Fitting a nanobody to an arginine-rich face of RidA

Arginine is an awkward surface to bind: its charged tip must trade water for a polar partner, while its hydrocarbon stem can be covered like a nonpolar side chain. This site on the enamine deaminase RidA (YjgF/YER057c/UK114 family) from Actinomycetota has several, at target positions 95, 99, 103, 106 and 111, alongside a loop bearing Pro21, Pro23 and Phe25 and a strand bearing Met116 to Leu118. All structures here are predicted, and every binding outcome is computed from them rather than measured.

Target sequence: MEPADLPPSPHTLVNPPELGPTPGFSHAVVPAPGRAVHLAGQIASGPGGTLVARDLPDQFGVALDNVVTALRACGGAPEHLVSLTIYTTDVPGYRSAAREIGRAYRARLGRHYPAMALLGVTDLFEPGALVELVGAAVIPDSGPGGTSA

Starting nanobody: EVQLVESGGGLVQPGGSLRLSCAASGFTSSNYVMAWFRQAPGKEREGVSGIYIVDGSAYYADSVKGRFTISSDNAKNTVYLQMNSLRPEDTAVYYCARGPIPYVYDLDPEDFPYWGKGTLVTVSS

Here is the predicted structure of the unmutated complex.
């Protein structure tokens, strides 16, 4: 899977050195002026509403596709994400699959690293779901493609 | 003073085995990733394997899965890379690295602030 080649984010990614290196996330994001988009949690469900992947890295990829799909339906793009929260039922499995998950991430978001958290949870609502992604974005008000008349 | 010191490199025939060690000293945190990278002549440095020290979870490049095993001895602050079924394409300088815990990860050298000097592995008849 090839990494996505996204335009630069319109948002300001803020990473104070005193908080240390930020591999795969930003400490803060200051959004450009725009429309706030609050995305529902996404799991690896297909168009029929059933899970379409079994292992954690494949579920992560499908869930992230669903985040991007919902954002594009609002007129946004992946570089407009300001936050992404990762919930998993299997933190050790996530760590063991870190390389595959990183490839799935970069294929869709490139090196756009919004404000992020990764949390273990006891269970997710949908049986068989191993990961759920909750995103938020700001679609900028101005720019060449920002006009909707 | 922080240090990572690799050892165990050498010359080995195809199909052979080697065990690399990386001793870490001068670090105050126990919540980190240790990784092995390698660089063949004329190539970019590439990730080989990593291990989360907190729980021993390990991950591998596709090219080494099933042949290489990463492990740690936290009492000695040392990680190991057991390399079996070695091939000529495994010939490289192997580097130990230490970095913070990522949320999304792809064994990117830019995410690792601490590096060893490397140990040479040559797989040749």

Numbering is sequential along each chain, with no antibody scheme. The nanobody reaches the target mainly through its CDR2 and CDR3 loops. Edits are always in the binder, and each variant is compared with the template, the best design so far.

The first variant changes Tyr52 to Phe and Tyr59 to Phe in CDR2. Both tyrosines touch target Ala98, and Tyr52 also meets target Arg95. The modelled interaction gets stronger, and this becomes the template. The rings keep their partners, suggesting that the hydroxyls are dispensable and may be costly to bury.

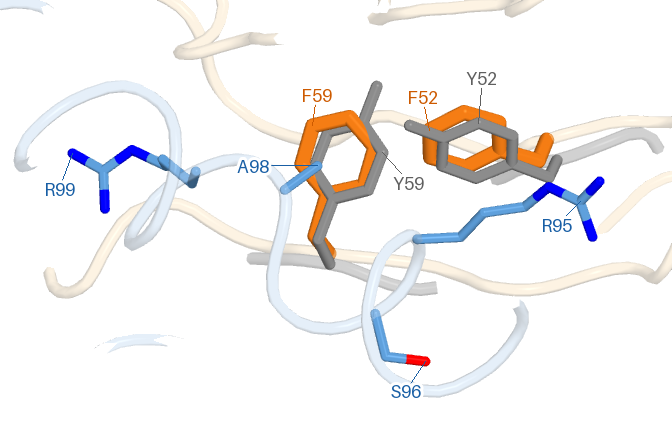
Tyr52 to Phe and Tyr59 to Phe near target Arg95, Ala98 and Arg99, with old side chains gray, new ones orange and target residues blue. The close-ups each come from a single predicted structure, whose polar contacts are dashed; some don't hold up in repeat predictions, and the text doesn't count them.

Next come Val54 to Glu in CDR2, with Pro100 to Ile and Tyr105 to Leu in CDR3. The old residues rest, respectively, against target Arg95, Pro21 and Pro23, and Ala98. The combination is expected to hurt. Glu54 forms a salt bridge with target Arg95 and Leu105 keeps its contact, but Ile100 loses target Pro23, one possible cost.

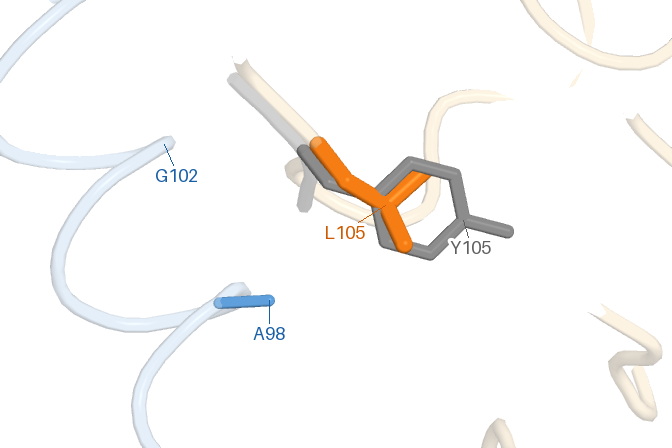
Tyr105 to Leu near target Ala98 and Gly102.

Ala58 to Gly, Pro100 to Thr and Glu110 to Leu alter the contact with target Pro21 and Pro23 and two residues that only graze target Ser96 and Arg111. The set is predicted to be neutral, so the template stays. Thr100 still covers both prolines, which may explain the tolerance, while Leu110 finds no lasting partner.

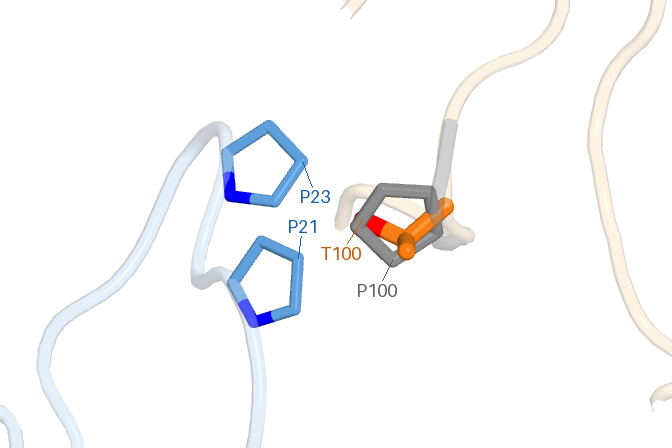
Pro100 to Thr near target Pro21 and Pro23.

Another variant combines Phe52 to Gly, Val104 to Ser and Glu110 to Asp. Phe52 lies against target Arg95 and Ala98, Val104 against target Tyr105, and Glu110 just reaches target Arg111. It comes out far behind in the prediction. No reliable binding arrangement emerges, plausibly because so much nonpolar surface is removed.

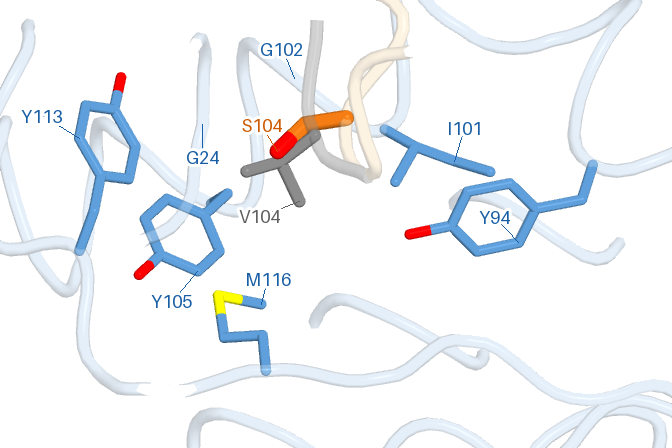
Val104 to Ser among target Tyr94, Tyr105, Tyr113 and Met116.

Ala58 to Ile and Asp111 to Tyr enlarge residues that skim target Ser96 and touch target Pro23, respectively. This is predicted to diminish binding. Tyr111 gains a hydrogen bond to target Tyr113, but binder Phe59 loses target Ala98. Giving up a negative charge near the target's arginines may also matter.

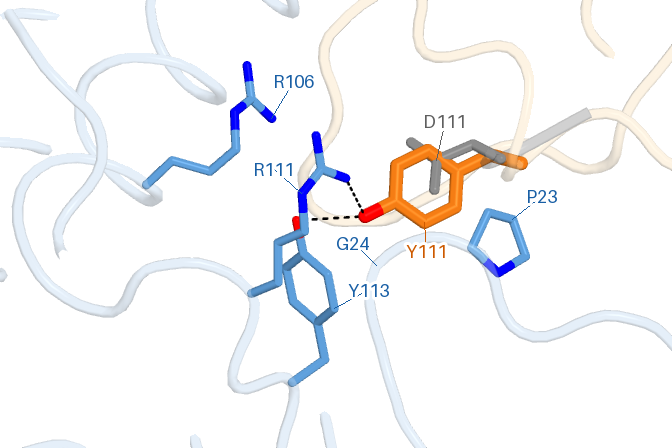
Asp111 to Tyr near target Pro23, Arg111 and Tyr113.

Asp55 to Phe replaces a CDR2 salt bridge partner of target Arg95, while Pro100 to Leu and Asp111 to Glu alter contacts with the target's proline loop. The edits are predicted to be strongly deleterious. The complex can no longer be modelled with confidence; the missing charge at binder position 55 is one suspect.

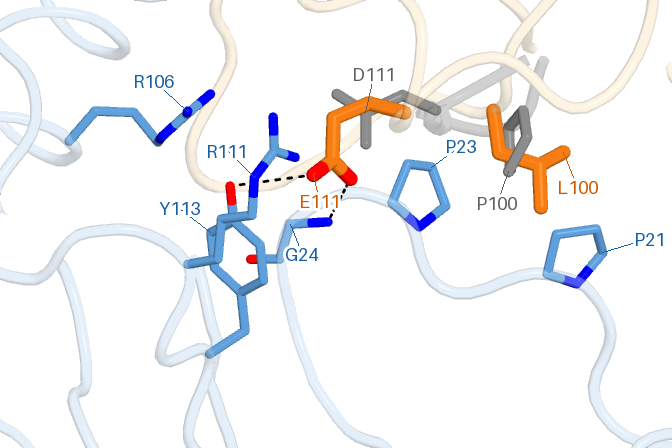
Pro100 to Leu and Asp111 to Glu near target Pro21, Pro23 and Arg111.

Within CDR3, Gly99 to Lys, Pro102 to Ala and Tyr105 to Asp come together. Gly99 has no regular partner, Pro102 touches target Pro23, and the binder's Tyr105 touches target Ala98. The modelled interaction gets much stronger, and all three enter the template. Lys99 reaches target Pro23, Ala102 settles against target Gly24 and Phe25, and binder Asp111 gains a salt bridge with target Arg111. Asp105 itself makes only faint contact, so the gain may reflect a reseated loop and better charge matching.

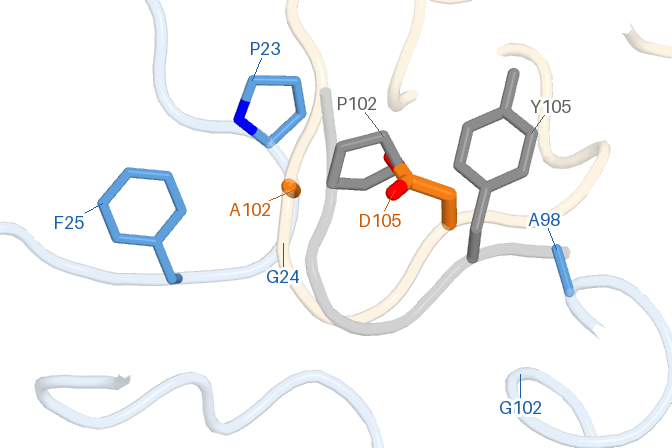
Pro102 to Ala and Tyr105 to Asp near target Gly24, Phe25 and Ala98.

Tyr103 to Arg and Pro113 to Ile follow, also in CDR3. Tyr103 lies against target Phe25 and Met116 to Leu118, with a backbone hydrogen bond to target Tyr94; Pro113 brushes target Pro21. The pair is expected to help and is carried forward. Binder Arg103 gives up target Leu118 but keeps the rest and adds a hydrogen bond to the backbone of target Met116, while Ile113 sits more firmly on target Pro21. Arginine probably fits by offering both a nonpolar stem and a donor tip, though either edit could supply the gain.

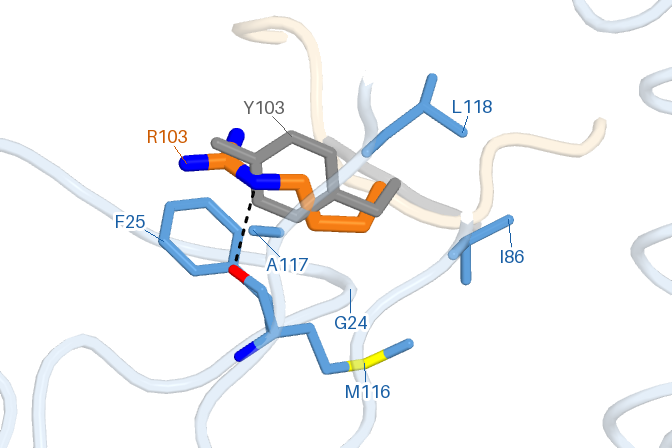
Tyr103 to Arg near target Phe25, Met116, Ala117 and Leu118.

Phe52 to Gln and Asp105 to Trp exchange the ring over target Arg95 and Ala98 and an acid that skims target Ala98 and Arg99. The modelled interaction gets much weaker. Gln52 hydrogen bonds to the backbone of target Arg95, and Trp105 takes up target Ala98, which both Gln52 and binder Phe59 lose. Binder Lys65, in the framework, also loses its salt bridge with target Glu100, suggesting a disturbed fit along the helix.

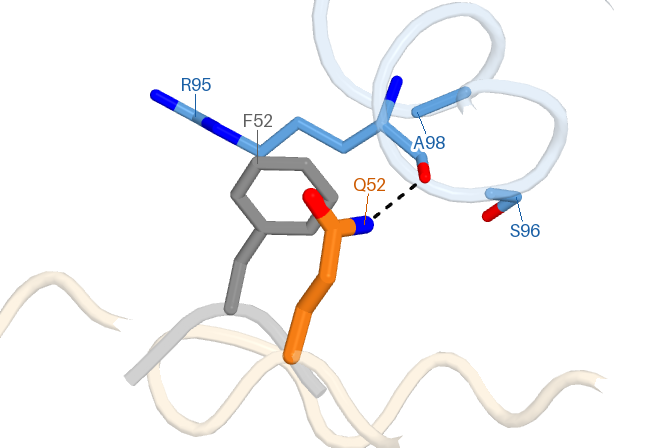
Phe52 to Gln near target Arg95, Ser96 and Ala98.

Asp55 to Asn, Phe59 to Ser and Lys99 to Tyr affect the salt bridge to target Arg95, the ring over target Ala98 and Arg99, and a slight touch on target Pro23. Together they are predicted to diminish binding sharply. No convincing complex results. Asparagine keeps aspartate's shape without its charge, and serine covers little, so both are plausible causes.

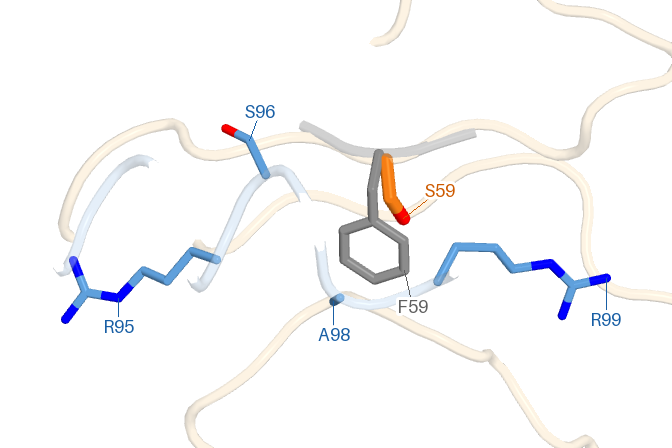
Phe59 to Ser near target Ala98 and Arg99, with the variant laid onto the template's pose.

Val54 to Tyr, Ala102 to Ser and Asp105 to Tyr change residues lying by target Arg95, Gly24, and Ala98 and Arg99, respectively. This variant comes out behind in the prediction. The tyrosines meet target Arg95 and Ala98, and Ser102 hydrogen bonds to the backbone of target Pro23. However, binder Asp106 loses close contact with target Arg99 and Arg106, and Lys65 loses its salt bridge, which may outweigh the additions.

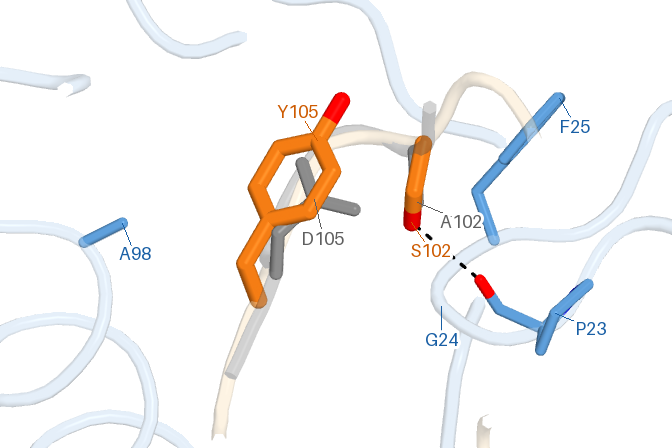
Ala102 to Ser and Asp105 to Tyr near target Pro23, Gly24 and Ala98.

Phe59 to Glu comes with Asp106 to Ser and Glu110 to Gln. Phe59 covers target Ala98 and Arg99, Asp106 pairs with target Arg99 and Arg106, and Glu110 pairs with target Arg111. The changes are expected to hurt badly. Glu59 and Gln110 both form hydrogen bonds, but Ser106 hardly reaches target Arg106. Those bonds seem a poor exchange for a ring and the salt bridges.

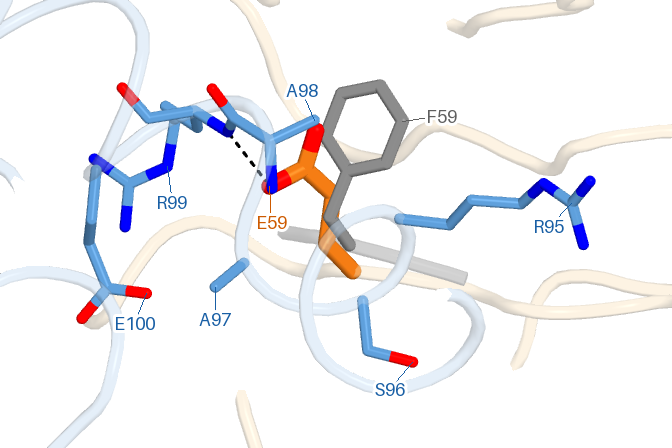
Phe59 to Glu near target Ala98, Arg99 and Glu100.

Asp55 to Met, Val104 to Gln and Leu107 to Glu replace partners of target Arg95, Tyr105 and Arg99, in that order. They are predicted to be highly deleterious. The nanobody finds no dependable placement, perhaps because a salt bridge goes while nonpolar contacts turn polar.

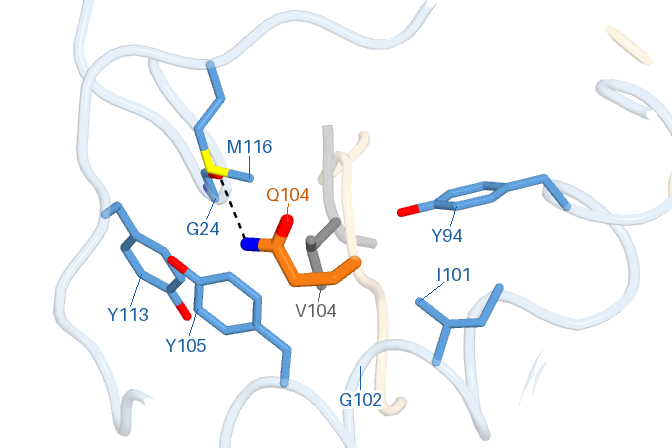
Val104 to Gln among target Tyr94, Tyr105, Tyr113 and Met116.

Ser57 to His and Phe59 to Trp enlarge the CDR2 residues on target Arg95, Ala98 and Arg99, while Asp111 to Leu replaces an acid touching target Pro23 and paired with target Arg111. The modelled interaction gets far weaker. His57 adds contacts with target Pro92 and Ser96, and Trp59 keeps its partners. Yet Leu111 cannot form a salt bridge, and binder Asp106 loses its own with target Arg99, so poorer charge pairing is a likely cost.

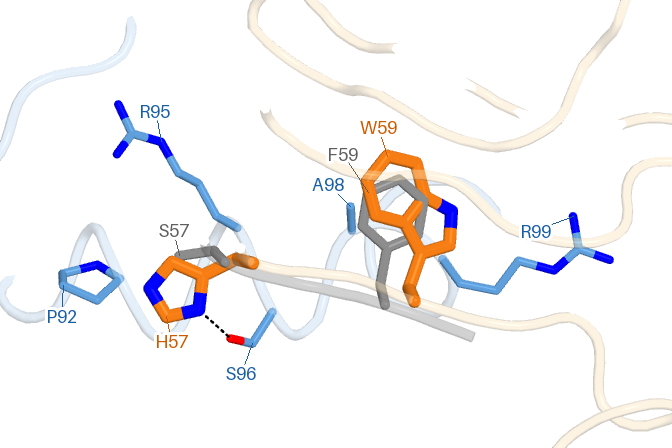
Ser57 to His and Phe59 to Trp near target Pro92, Arg95 and Arg99.

Ile101 to Val and Val104 to Gln alter a glancing contact with target Phe25 and a firmer one with target Tyr105. The prediction puts this variant behind. Both contacts survive, so they explain little; placing a polar amide in largely nonpolar surroundings may be the penalty.

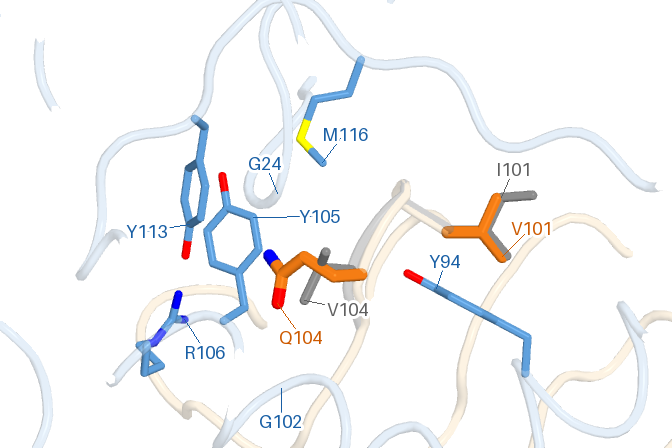
Ile101 to Val and Val104 to Gln, with target Tyr94, Tyr105 and Met116 drawn.

Ser57 to Asp, Ala102 to Val and Asp108 to Lys change residues touching target Arg95, touching target Gly24 and paired with target Arg111. The trio is expected to hurt severely. The model settles on no trustworthy complex. Lysine may repel the arginine that aspartate attracted, and valine may crowd the target loop.

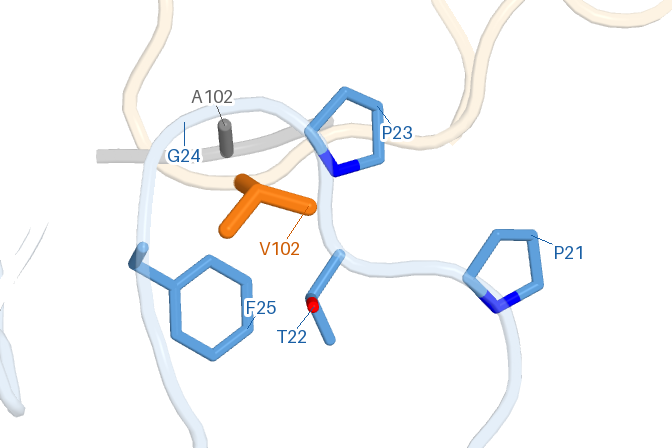
Ala102 to Val near target Pro23, Gly24 and Phe25, with the variant laid onto the template's pose.

Asp55 to Leu and Ser57 to Phe replace two neighbors of target Arg95, the first its salt bridge partner. This is predicted to diminish binding greatly. Both new side chains touch that arginine, and Phe57 reaches target Pro92, but covering the arginine apparently cannot substitute for pairing its charge.

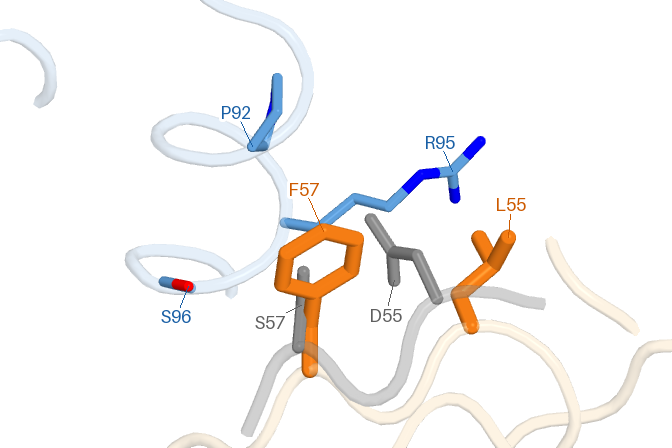
Asp55 to Leu and Ser57 to Phe near target Pro92, Arg95 and Ser96.

The best design overall carries Tyr52 to Phe, Tyr59 to Phe, Gly99 to Lys, Pro102 to Ala, Tyr103 to Arg, Tyr105 to Asp and Pro113 to Ile. Its interface is confidently modelled, and it comes out far ahead of the start in the prediction.

Final nanobody: EVQLVESGGGLVQPGGSLRLSCAASGFTSSNYVMAWFRQAPGKEREGVSGIFIVDGSAFYADSVKGRFTISSDNAKNTVYLQMNSLRPEDTAVYYCARKPIARVDDLDPEDFIYWGKGTLVTVSS

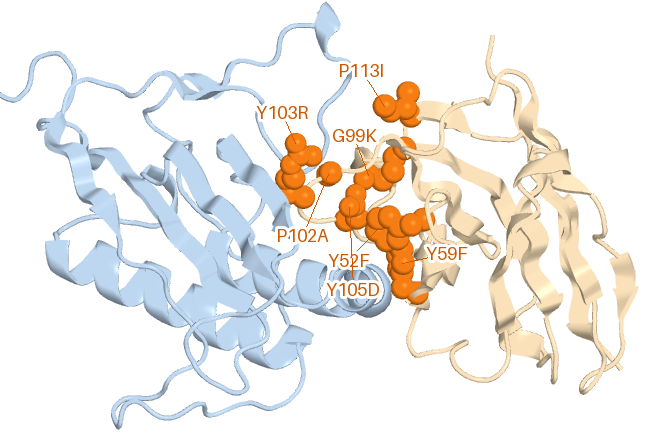
The whole final complex, with the target pale blue, the binder pale orange and side chains that differ from the start as orange spheres.

Since edits always come in groups, preferences at single positions remain inferences. The predictions favor acids facing the target's arginines: binder Asp55 for Arg95, Asp106 for Arg99 and Arg106, and Asp108, Glu110 and Asp111 for Arg111. They favor phenylalanines at binder positions 52 and 59 over target Ala98, and nonpolar Val104 against target Tyr105. Along the target's proline loop, they favor proline or threonine at binder position 100, a small alanine at 102 and isoleucine at 113. Binder Arg103 suits the target's Phe25 and Met116, and aspartate fares better than bulky residues at binder position 105. The predictions argue against removing Asp55, neutralizing or reversing the acids that form salt bridges, making the nonpolar contacts polar, and adding bulk or hydrogen bonds at the expense of charge pairs.